# Side-chain changes in a minibinder against a blue copper domain protein

A histidine, set in a loop between an isoleucine and a proline, is the most distinctive residue of the site studied here. It belongs to the target, a blue (type 1) copper domain-containing protein from a Chloroflexota bacterium.

Target sequence: MARWKSRTAIAASALFTTAILTACSAPFIGGGTCSPKGGSTGPANQVLRVVSDSQTVGAYKPKTITITSGQSIEWAWEDTGNPHSVTAENGSFDSCLQKAGYTFVVSFATPGTYAYKCSIHPDMKGTVNVT

The starting design is a helical minibinder of 94 residues: QLFEEFLSFDSDDPREYFDILRRILRRYFRKNKKKNKYFRSFYKYLENVERAIDRVERAAGGNDEELDEAYEFLTEDMKNYFRRFYRRWRRYYQ

Modelled complex:
């Protein structure tokens, strides 16, 4: 029966899920004195890249994004040389400083403009417009 | 020169790199803080990195490997930031 093959796949999925959670406990800059906040779990509707930049040290790509309320964004860290954060100007979310390989997901329920920045690189800024 | 001293400096303590950068800024650029966006950004960067160093030092209660990695990242970040700033500064003053 095809349904029993699904049970074997479920067991494999559980193992992969456990490994992903273990990787999320990797060392952070300031880990003992900064804890990520405002994040959510699960798949995101949009993926943004956290990358190096010759002018601002780091950048968010795209710098500005528009989503509808209820959607979520995942930031994926790609810069191997510098730490970066996703820190809301209004204080509602903060990834803390992280290194390449980290991901951070935020769900946006309320329409509005959400400015955010890197907590260390003063010219590294982004905007989420929620309609 | 203080600029070359910073670029060739070798230490495992990010506080020492921060102190040299602050002395460079105070000695050579203090009067420019309000007049040029790159100097304003440099002052703001030093405030931000000082807070990051303070945070790491206060977190030093339990995990030496995480502490050492954080120090390495902050040290390399200061070197990278200063190289970008110095390149721009030379273009302004030749």
């Amino acid at each position: 029966m095809a349904r029993w093959k699904s049970r074997t796949a479920i067991a494999a999925s559980a193992l992969f899920t456990t490994a992903i959670l273990t990787a999320c406990s990797a060392p952070f800059i300031g880990g003992g004195t900064c804890s990520p906040k405002g994040g959510s779990t699960g798949p995101a509707n949009q993926v943004l890249r956290v990358v190096s930049d010759s002018q601002t040290v780091g950048a968010y790509k795209p710098k500005t994004i528009t989503i509808t309320s209820g959607q979520s964004i995942e930031w994926a860290w790609e810069d191997t040389g510098n730490p970066h954060s996703v820190t809301a100007e209004n204080g509602s979310f903060d990834s803390c400083l992280q290194k390449a390989g980290y991901t951070f997901v935020v769900s946006f329920a309320t329409p509005g403009t959400y400015a955010y920045k890197c907590s260390i690189h003063p010219d590294m800024k982004g905007t989420v417009n929620v309609t | 020169q203080l600029f070359e001293e910073f670029l060739s400096f070798d230490s495992d303590d990010p506080r020492e790199y921060f102190d040299i950068l602050r002395r460079i800024l105070r000695r050579y650029f203090r009067k420019n803080k309000k007049k040029n966006k790159y100097f304003r950004s440099f002052y703001k960067y030093l405030e931000n990195v000082e807070r990051a160093i303070d945070r790491v030092e206060r977190a030093a209660g339990g995990n030496d490997e995480e502490l050492d990695e954080a120090y390495e990242f902050l040290t390399e970040d200061m070197k990278n930031y200063f190289r970008r700033f110095y390149r721009r500064w030379r273009r302004y003053y030749q």

All structures and effects on binding are computed with a model, not measured. Each candidate is made from the running best, initially the starting design, and compared with it.

## 1. N48T and R88Q

Binder N48, in helix 3, lies against target S119 and I120 and hydrogen-bonds to the I120 backbone. R88, in helix 4, bonds to the backbone of target Q55. With N48T and R88Q, predicted affinity is far lower. The model cannot place the binder reliably, perhaps because the shorter side chains no longer reach those backbones.

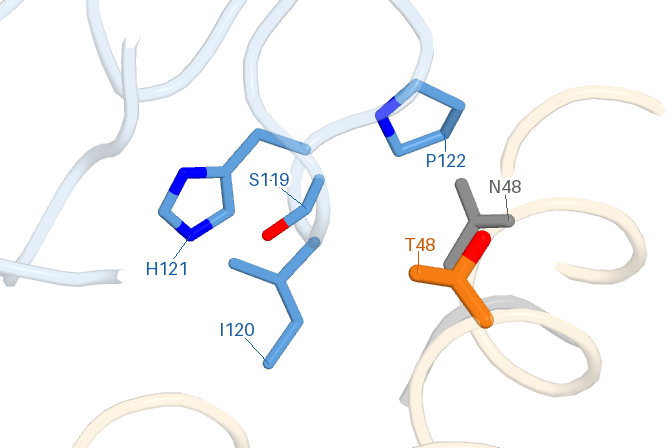
N48T beside target S119, I120, H121 and P122, with the old side chain gray, the new one orange and target residues blue. In every panel, a dashed line is a polar contact in that particular model; the discussion ignores those that don't recur across predictions.

## 2. A59T and D77E

A59T alters a helix 3 residue that grazes target G32. D77E lengthens a helix 4 residue that rests on target P83 and H121 and hydrogen-bonds to the histidine. The candidate scores far below the running best, and its binding mode is uncertain. Glutamate keeps the charge, so the fault may lie in its reach or in the branched threonine.

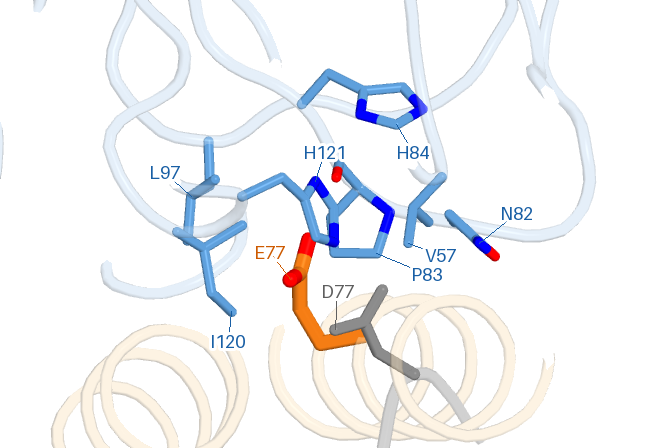
D77E with target residues including N82, P83 and H121.

## 3. Y45V, R58H and A70L

In helix 3, Y45 covers target I120, H121 and P122, while R58 brushes target T33. A70, in helix 4, meets target I29. Together, Y45V, R58H and A70L are expected to reduce affinity sharply. No dependable complex emerges. Valine probably covers too little of the histidine loop, although leucine could also crowd its neighbors.

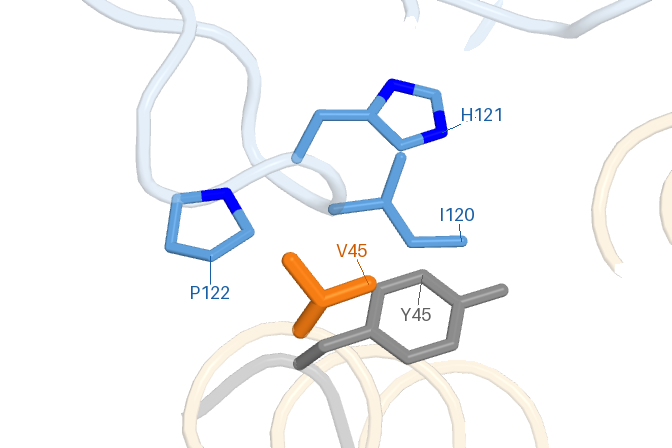
Y45V next to target I120, H121 and P122.

## 4. N48P, R58L and E69Y

N48P replaces the binder's link to the target I120 backbone, R58L its slight contact with target T33, and E69Y a helix 4 salt bridge to target K99. This is expected to be a much weaker binder, with no settled position on the target. Proline may distort helix 3, and tyrosine lacks the charge to pair with lysine.

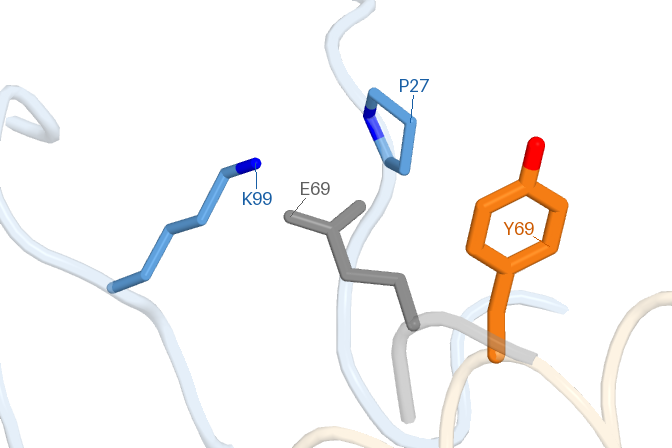
E69Y near target P27 and K99.

## 5. E66W and E69W

Two helix 4 glutamates become tryptophan: E66, which skims target P27, and E69, the partner of target K99. Predicted affinity is much lower, and the new contacts cannot be read with confidence. Loss of the salt bridge and the bulk of two indole rings are both plausible causes.

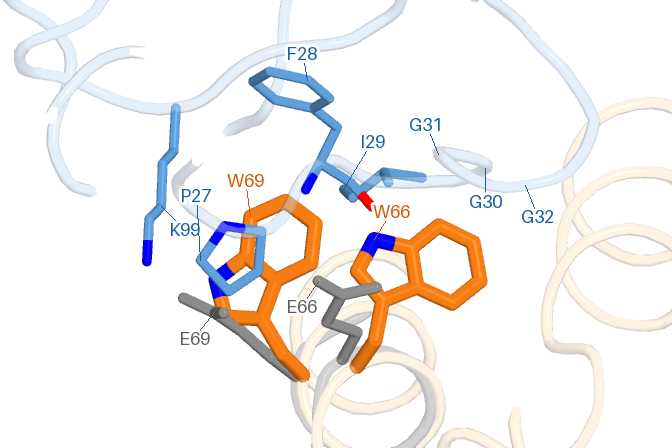
E69W and E66W with target P27 through G32 and K99.

## 6. Y45N and E66Q

Y45N puts a small amide in place of the ring over target I120 to P122, and E66Q neutralizes the glutamate at the edge of target P27. The pair scores far below the running best, which is still the starting design. Docking is unreliable, but the missing ring is the likelier cause, given how little E66 touches.

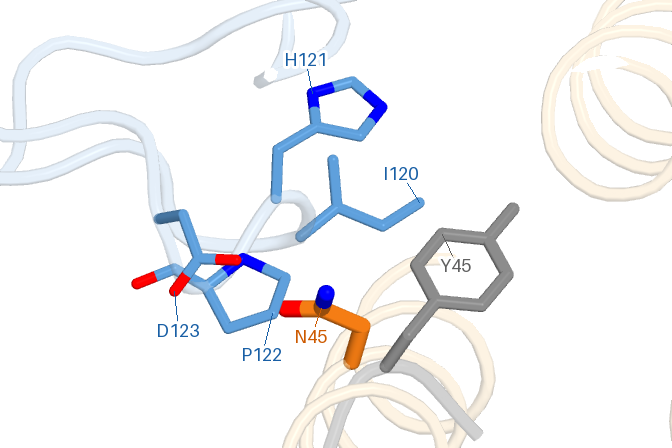
Y45N alongside target I120 through D123.

## 7. R55E and R84V

R55E reverses the charge of a helix 3 residue lying against target T33 and C34. R84V shortens a helix 4 residue that contacts target V57, in a strand. Predicted affinity is higher, and both changes enter the running best.

E55 only brushes T33 and C34, while V84 settles against target Q55. Binder Y81 picks up target V57, R87 bonds to the target S54 backbone, and L74 trades target I29 for F28. Binder F73 leaves target N82 and P83. Removing the long arginines may let helix 4 seat better, though neither change is tested alone.

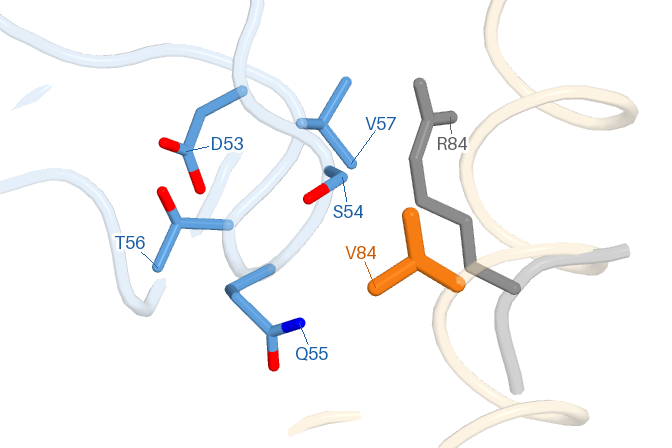
R84V beside target D53 through V57.

## 8. K37E, F73M and Y81F

Binder K37, in helix 3, has no lasting target contact. In helix 4, F73 now meets target F28, T80 and K99, and Y81 lies on target V57. K37E, F73M and Y81F are expected to reduce affinity greatly. The model finds no convincing arrangement, so contacts cannot distinguish among the reversed charge, the lost ring and the lost hydroxyl.

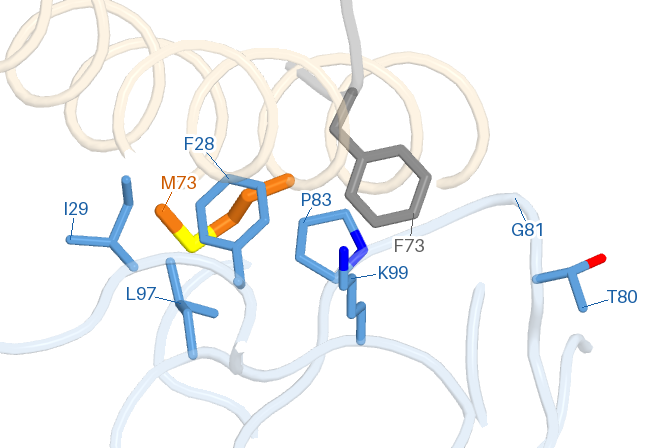
F73M among target residues including F28, T80, P83 and K99.

## 9. E55S, E66L and E76A

E55S, E66L and E76A remove three binder carboxylates. E55 lightly touches target T33 and C34, E66 now leans on target I29, and E76, in helix 4, grazes target G81. The candidate scores far below the running best.

S55 and A76 remain marginal, and L66 has no steady partner. Binder F73 gains target P83 and V84 gains target S54, but target I120 loses its backbone bond to N48 and its contact with V49. The cost may therefore arise indirectly, at the histidine loop.

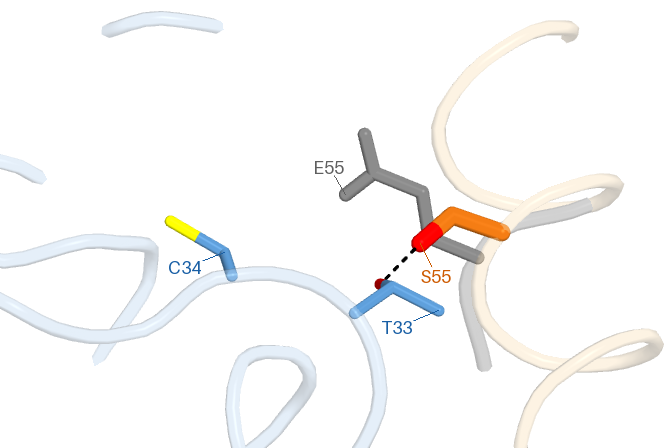
E55S near target T33 and C34.

## 10. S41F and N48F

Phenylalanine replaces two polar residues in helix 3: S41, which hydrogen-bonds to target D123, and N48, which here bonds to the backbone of target S119 and I120. A much weaker binder is expected, and its placement is unresolved. The likely reason is that phenyl rings add bulk and can make none of these bonds.

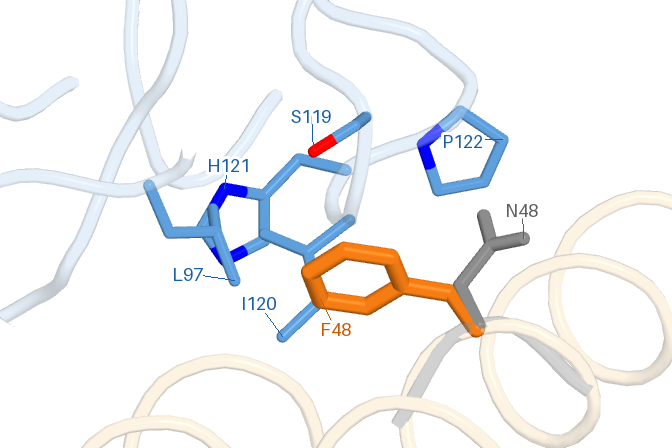
N48F with target L97 and S119 through P122.

## 11. Y45I and A52Y

Y45I swaps the ring on target I120, H121 and P122 for a branched aliphatic chain. A52Y enlarges a helix 3 residue just within reach of target L97 and I120. Predicted affinity is far lower, without a trustworthy complex. Hydrophobicity alone may not suffice at position 45, or tyrosine may not fit at 52.

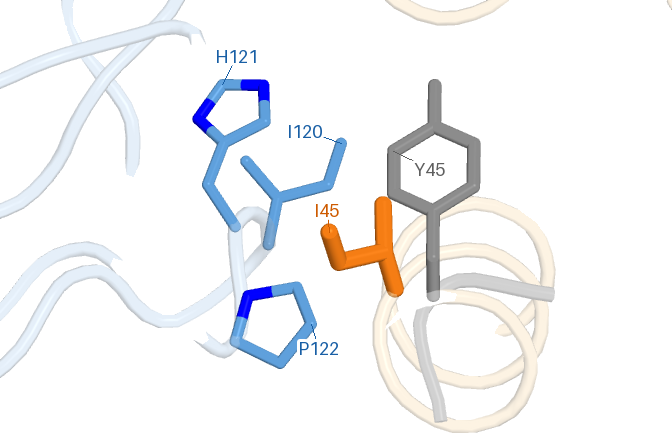
Y45I beside target I120, H121 and P122.

## 12. E76D and Y81I

In helix 4, E76D shortens a residue that skims target G81, and Y81I replaces the ring on target V57. These changes are expected to reduce affinity substantially. I81 still meets V57, but D76 makes no stable contact, binder L74 loses target F28, and R87 loses its bond to target S54. The tyrosine may help position the whole helix, though its effect is not isolated.

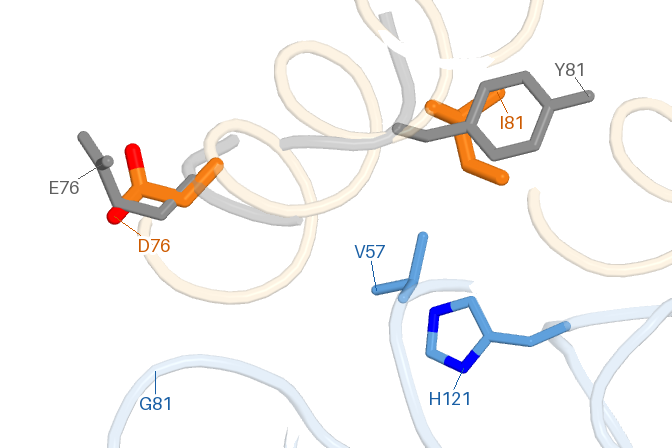
Y81I and E76D with target V57, G81 and H121.

## 13. E55K and L74F

E55K returns a positive charge to the binder position bordering target T33 and C34, and L74F enlarges a residue resting on target F28. The candidate scores below the running best.

The binder shifts. F74 reaches target L97 as well as F28, K55 grazes target G32, and D77 gains a bond to target N82. Meanwhile, binder Y45 and V49 leave target I120, and N48 loses its bond to target S119. The larger ring may lever helix 3 off that loop, and the charge may also contribute.

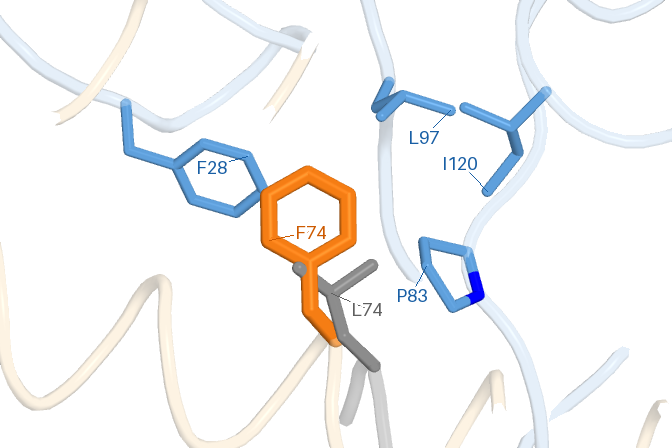
L74F among target F28, P83, L97 and I120.

## 14. N36D, A70S and F73M

N36D alters a binder loop residue with no regular target contact. A70S and F73M alter helix 4, where A70 meets target F28 and I29, and F73 meets target F28, T80 and K99. This is expected to be a stronger binder, and all three changes carry forward.

S70 stays against F28 and hydrogen-bonds to its backbone. M73 contacts target F28, N82, P83 and K99, while D36 remains unengaged. The added bond and the flexible methionine plausibly improve the fit. F73M also appears in candidate 8, so its own contribution is unclear.

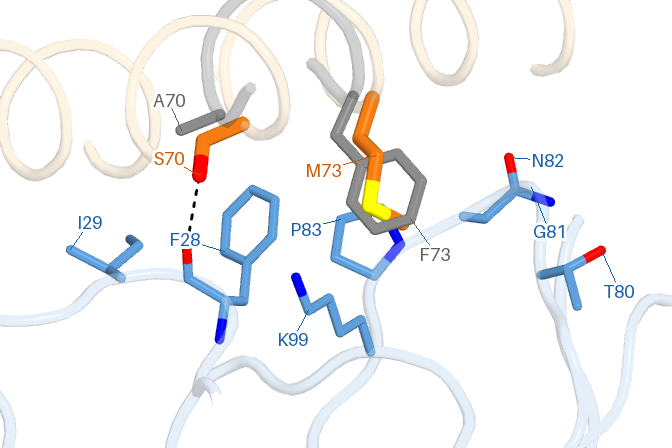
F73M and A70S with target residues including F28, N82, P83 and K99.

## 15. D13N and N32S

D13N lies in a binder loop and N32S in helix 2, and neither original residue consistently touches the target. Predicted affinity is essentially unchanged, so the running best stays. The replacements also lack steady contacts, which probably explains their neutrality.

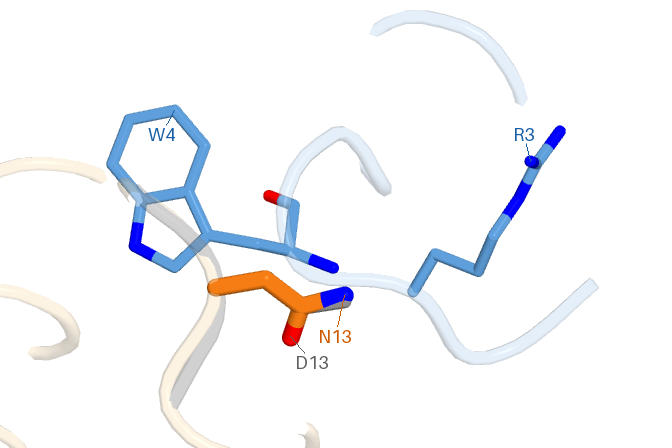
D13N shown with target R3 and W4.

## 16. L2A, K44E and A52P

Binder L2, in helix 1, has no steady partner. In helix 3, K44 rests on target P122, and A52 brushes target I29, L97 and I120. With L2A, K44E and A52P, the candidate scores about level with the running best and is not adopted.

E44 keeps the P122 contact, and P52 fits against target G30, L97 and I120. As the binder shifts, E55 exchanges its bond to target T33 for contacts with G30 and G32, and binder Y45 and V49 lose target I120. Gains and losses appear to cancel.

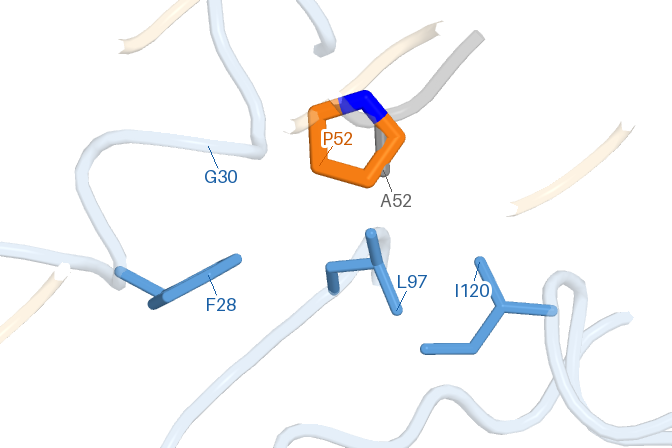
A52P amid target F28, G30, L97 and I120.

## 17. R58F, A59E and E69L

Binder R58 skims target T33, A59 sits against target G31, and E69 pairs with target K99. After R58F, A59E and E69L, predicted affinity is lower. F58 and E59 only graze the target's glycine-rich loop, L69 has no stable contact, and S70 loses its bond to target F28. The two missing polar links probably account for the decline.

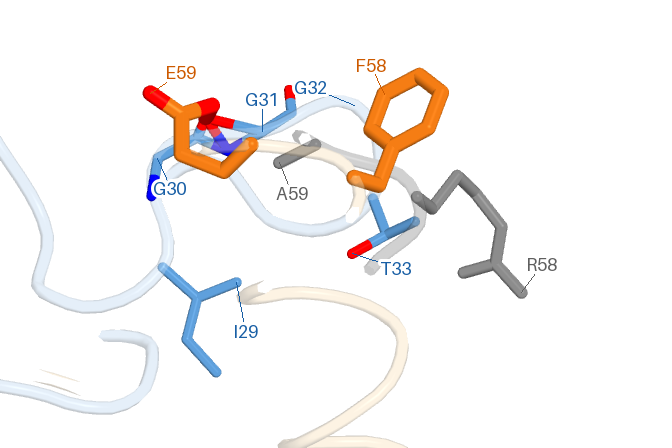
A59E and R58F along target I29 through T33.

## 18. K44L, Y45R and D77H

K44L, Y45R and D77H all face the histidine loop. K44 touches target P122, Y45 spans target I120 to P122, and D77 contacts target P83 and bonds to H121. The candidate scores far below the running best, with no well-defined complex. Removing both the tyrosine and the carboxylate around H121 is the likely cause.

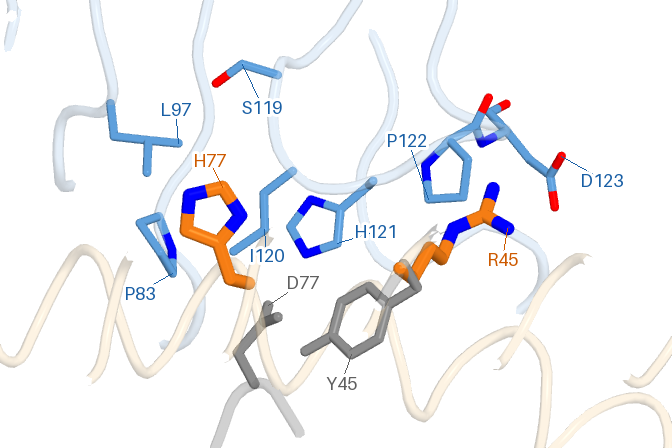
D77H and Y45R with target P83, L97 and S119 through D123.

## The final design and what the target favors

Candidate 14 is the overall best, with predicted affinity far higher than the starting design's and a confidently modelled interface. It carries N36D, R55E, A70S, F73M and R84V.

Final sequence: QLFEEFLSFDSDDPREYFDILRRILRRYFRKNKKKDKYFRSFYKYLENVERAIDEVERAAGGNDEELDESYEMLTEDMKNYFRVFYRRWRRYYQ

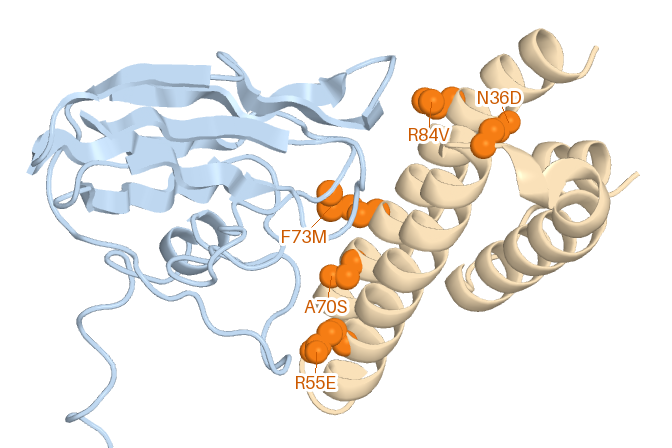
The final complex, with the target pale blue, the binder pale orange and side chains that differ from the start as orange spheres.

Because every candidate combines changes, preferences at single positions are inferences. Around target H121, the predictions favor tyrosine at binder position 45 to cover the loop, asparagine at 48 to bond to the I120 backbone, and aspartate at 77 to bond to the histidine. Every candidate that replaces one of these scores far below its running best. Binder S41 adds a bond to target D123, and V49 a nonpolar contact with target I120.

Near target F28, the favored binder combination is a small hydroxyl at 70, a flexible methionine at 73 and leucine at 74, with glutamate at 69 to pair with target K99. Along target S54 to V57, it is tyrosine at 81, a compact valine at 84, and arginines at 87 and 88 that reach the backbone. Beside the glycine-rich loop, the predictions favor alanine at 59 and glutamate at 55, which bonds to target T33 in the final model.

Changes at binder positions 2, 13 and 32 appear tolerated, as do K44E and A52P in combination. The predictions argue against removing the tyrosine rings, giving up the salt bridge to K99, or putting bulky hydrophobic side chains where short polar ones bond to the target's loops.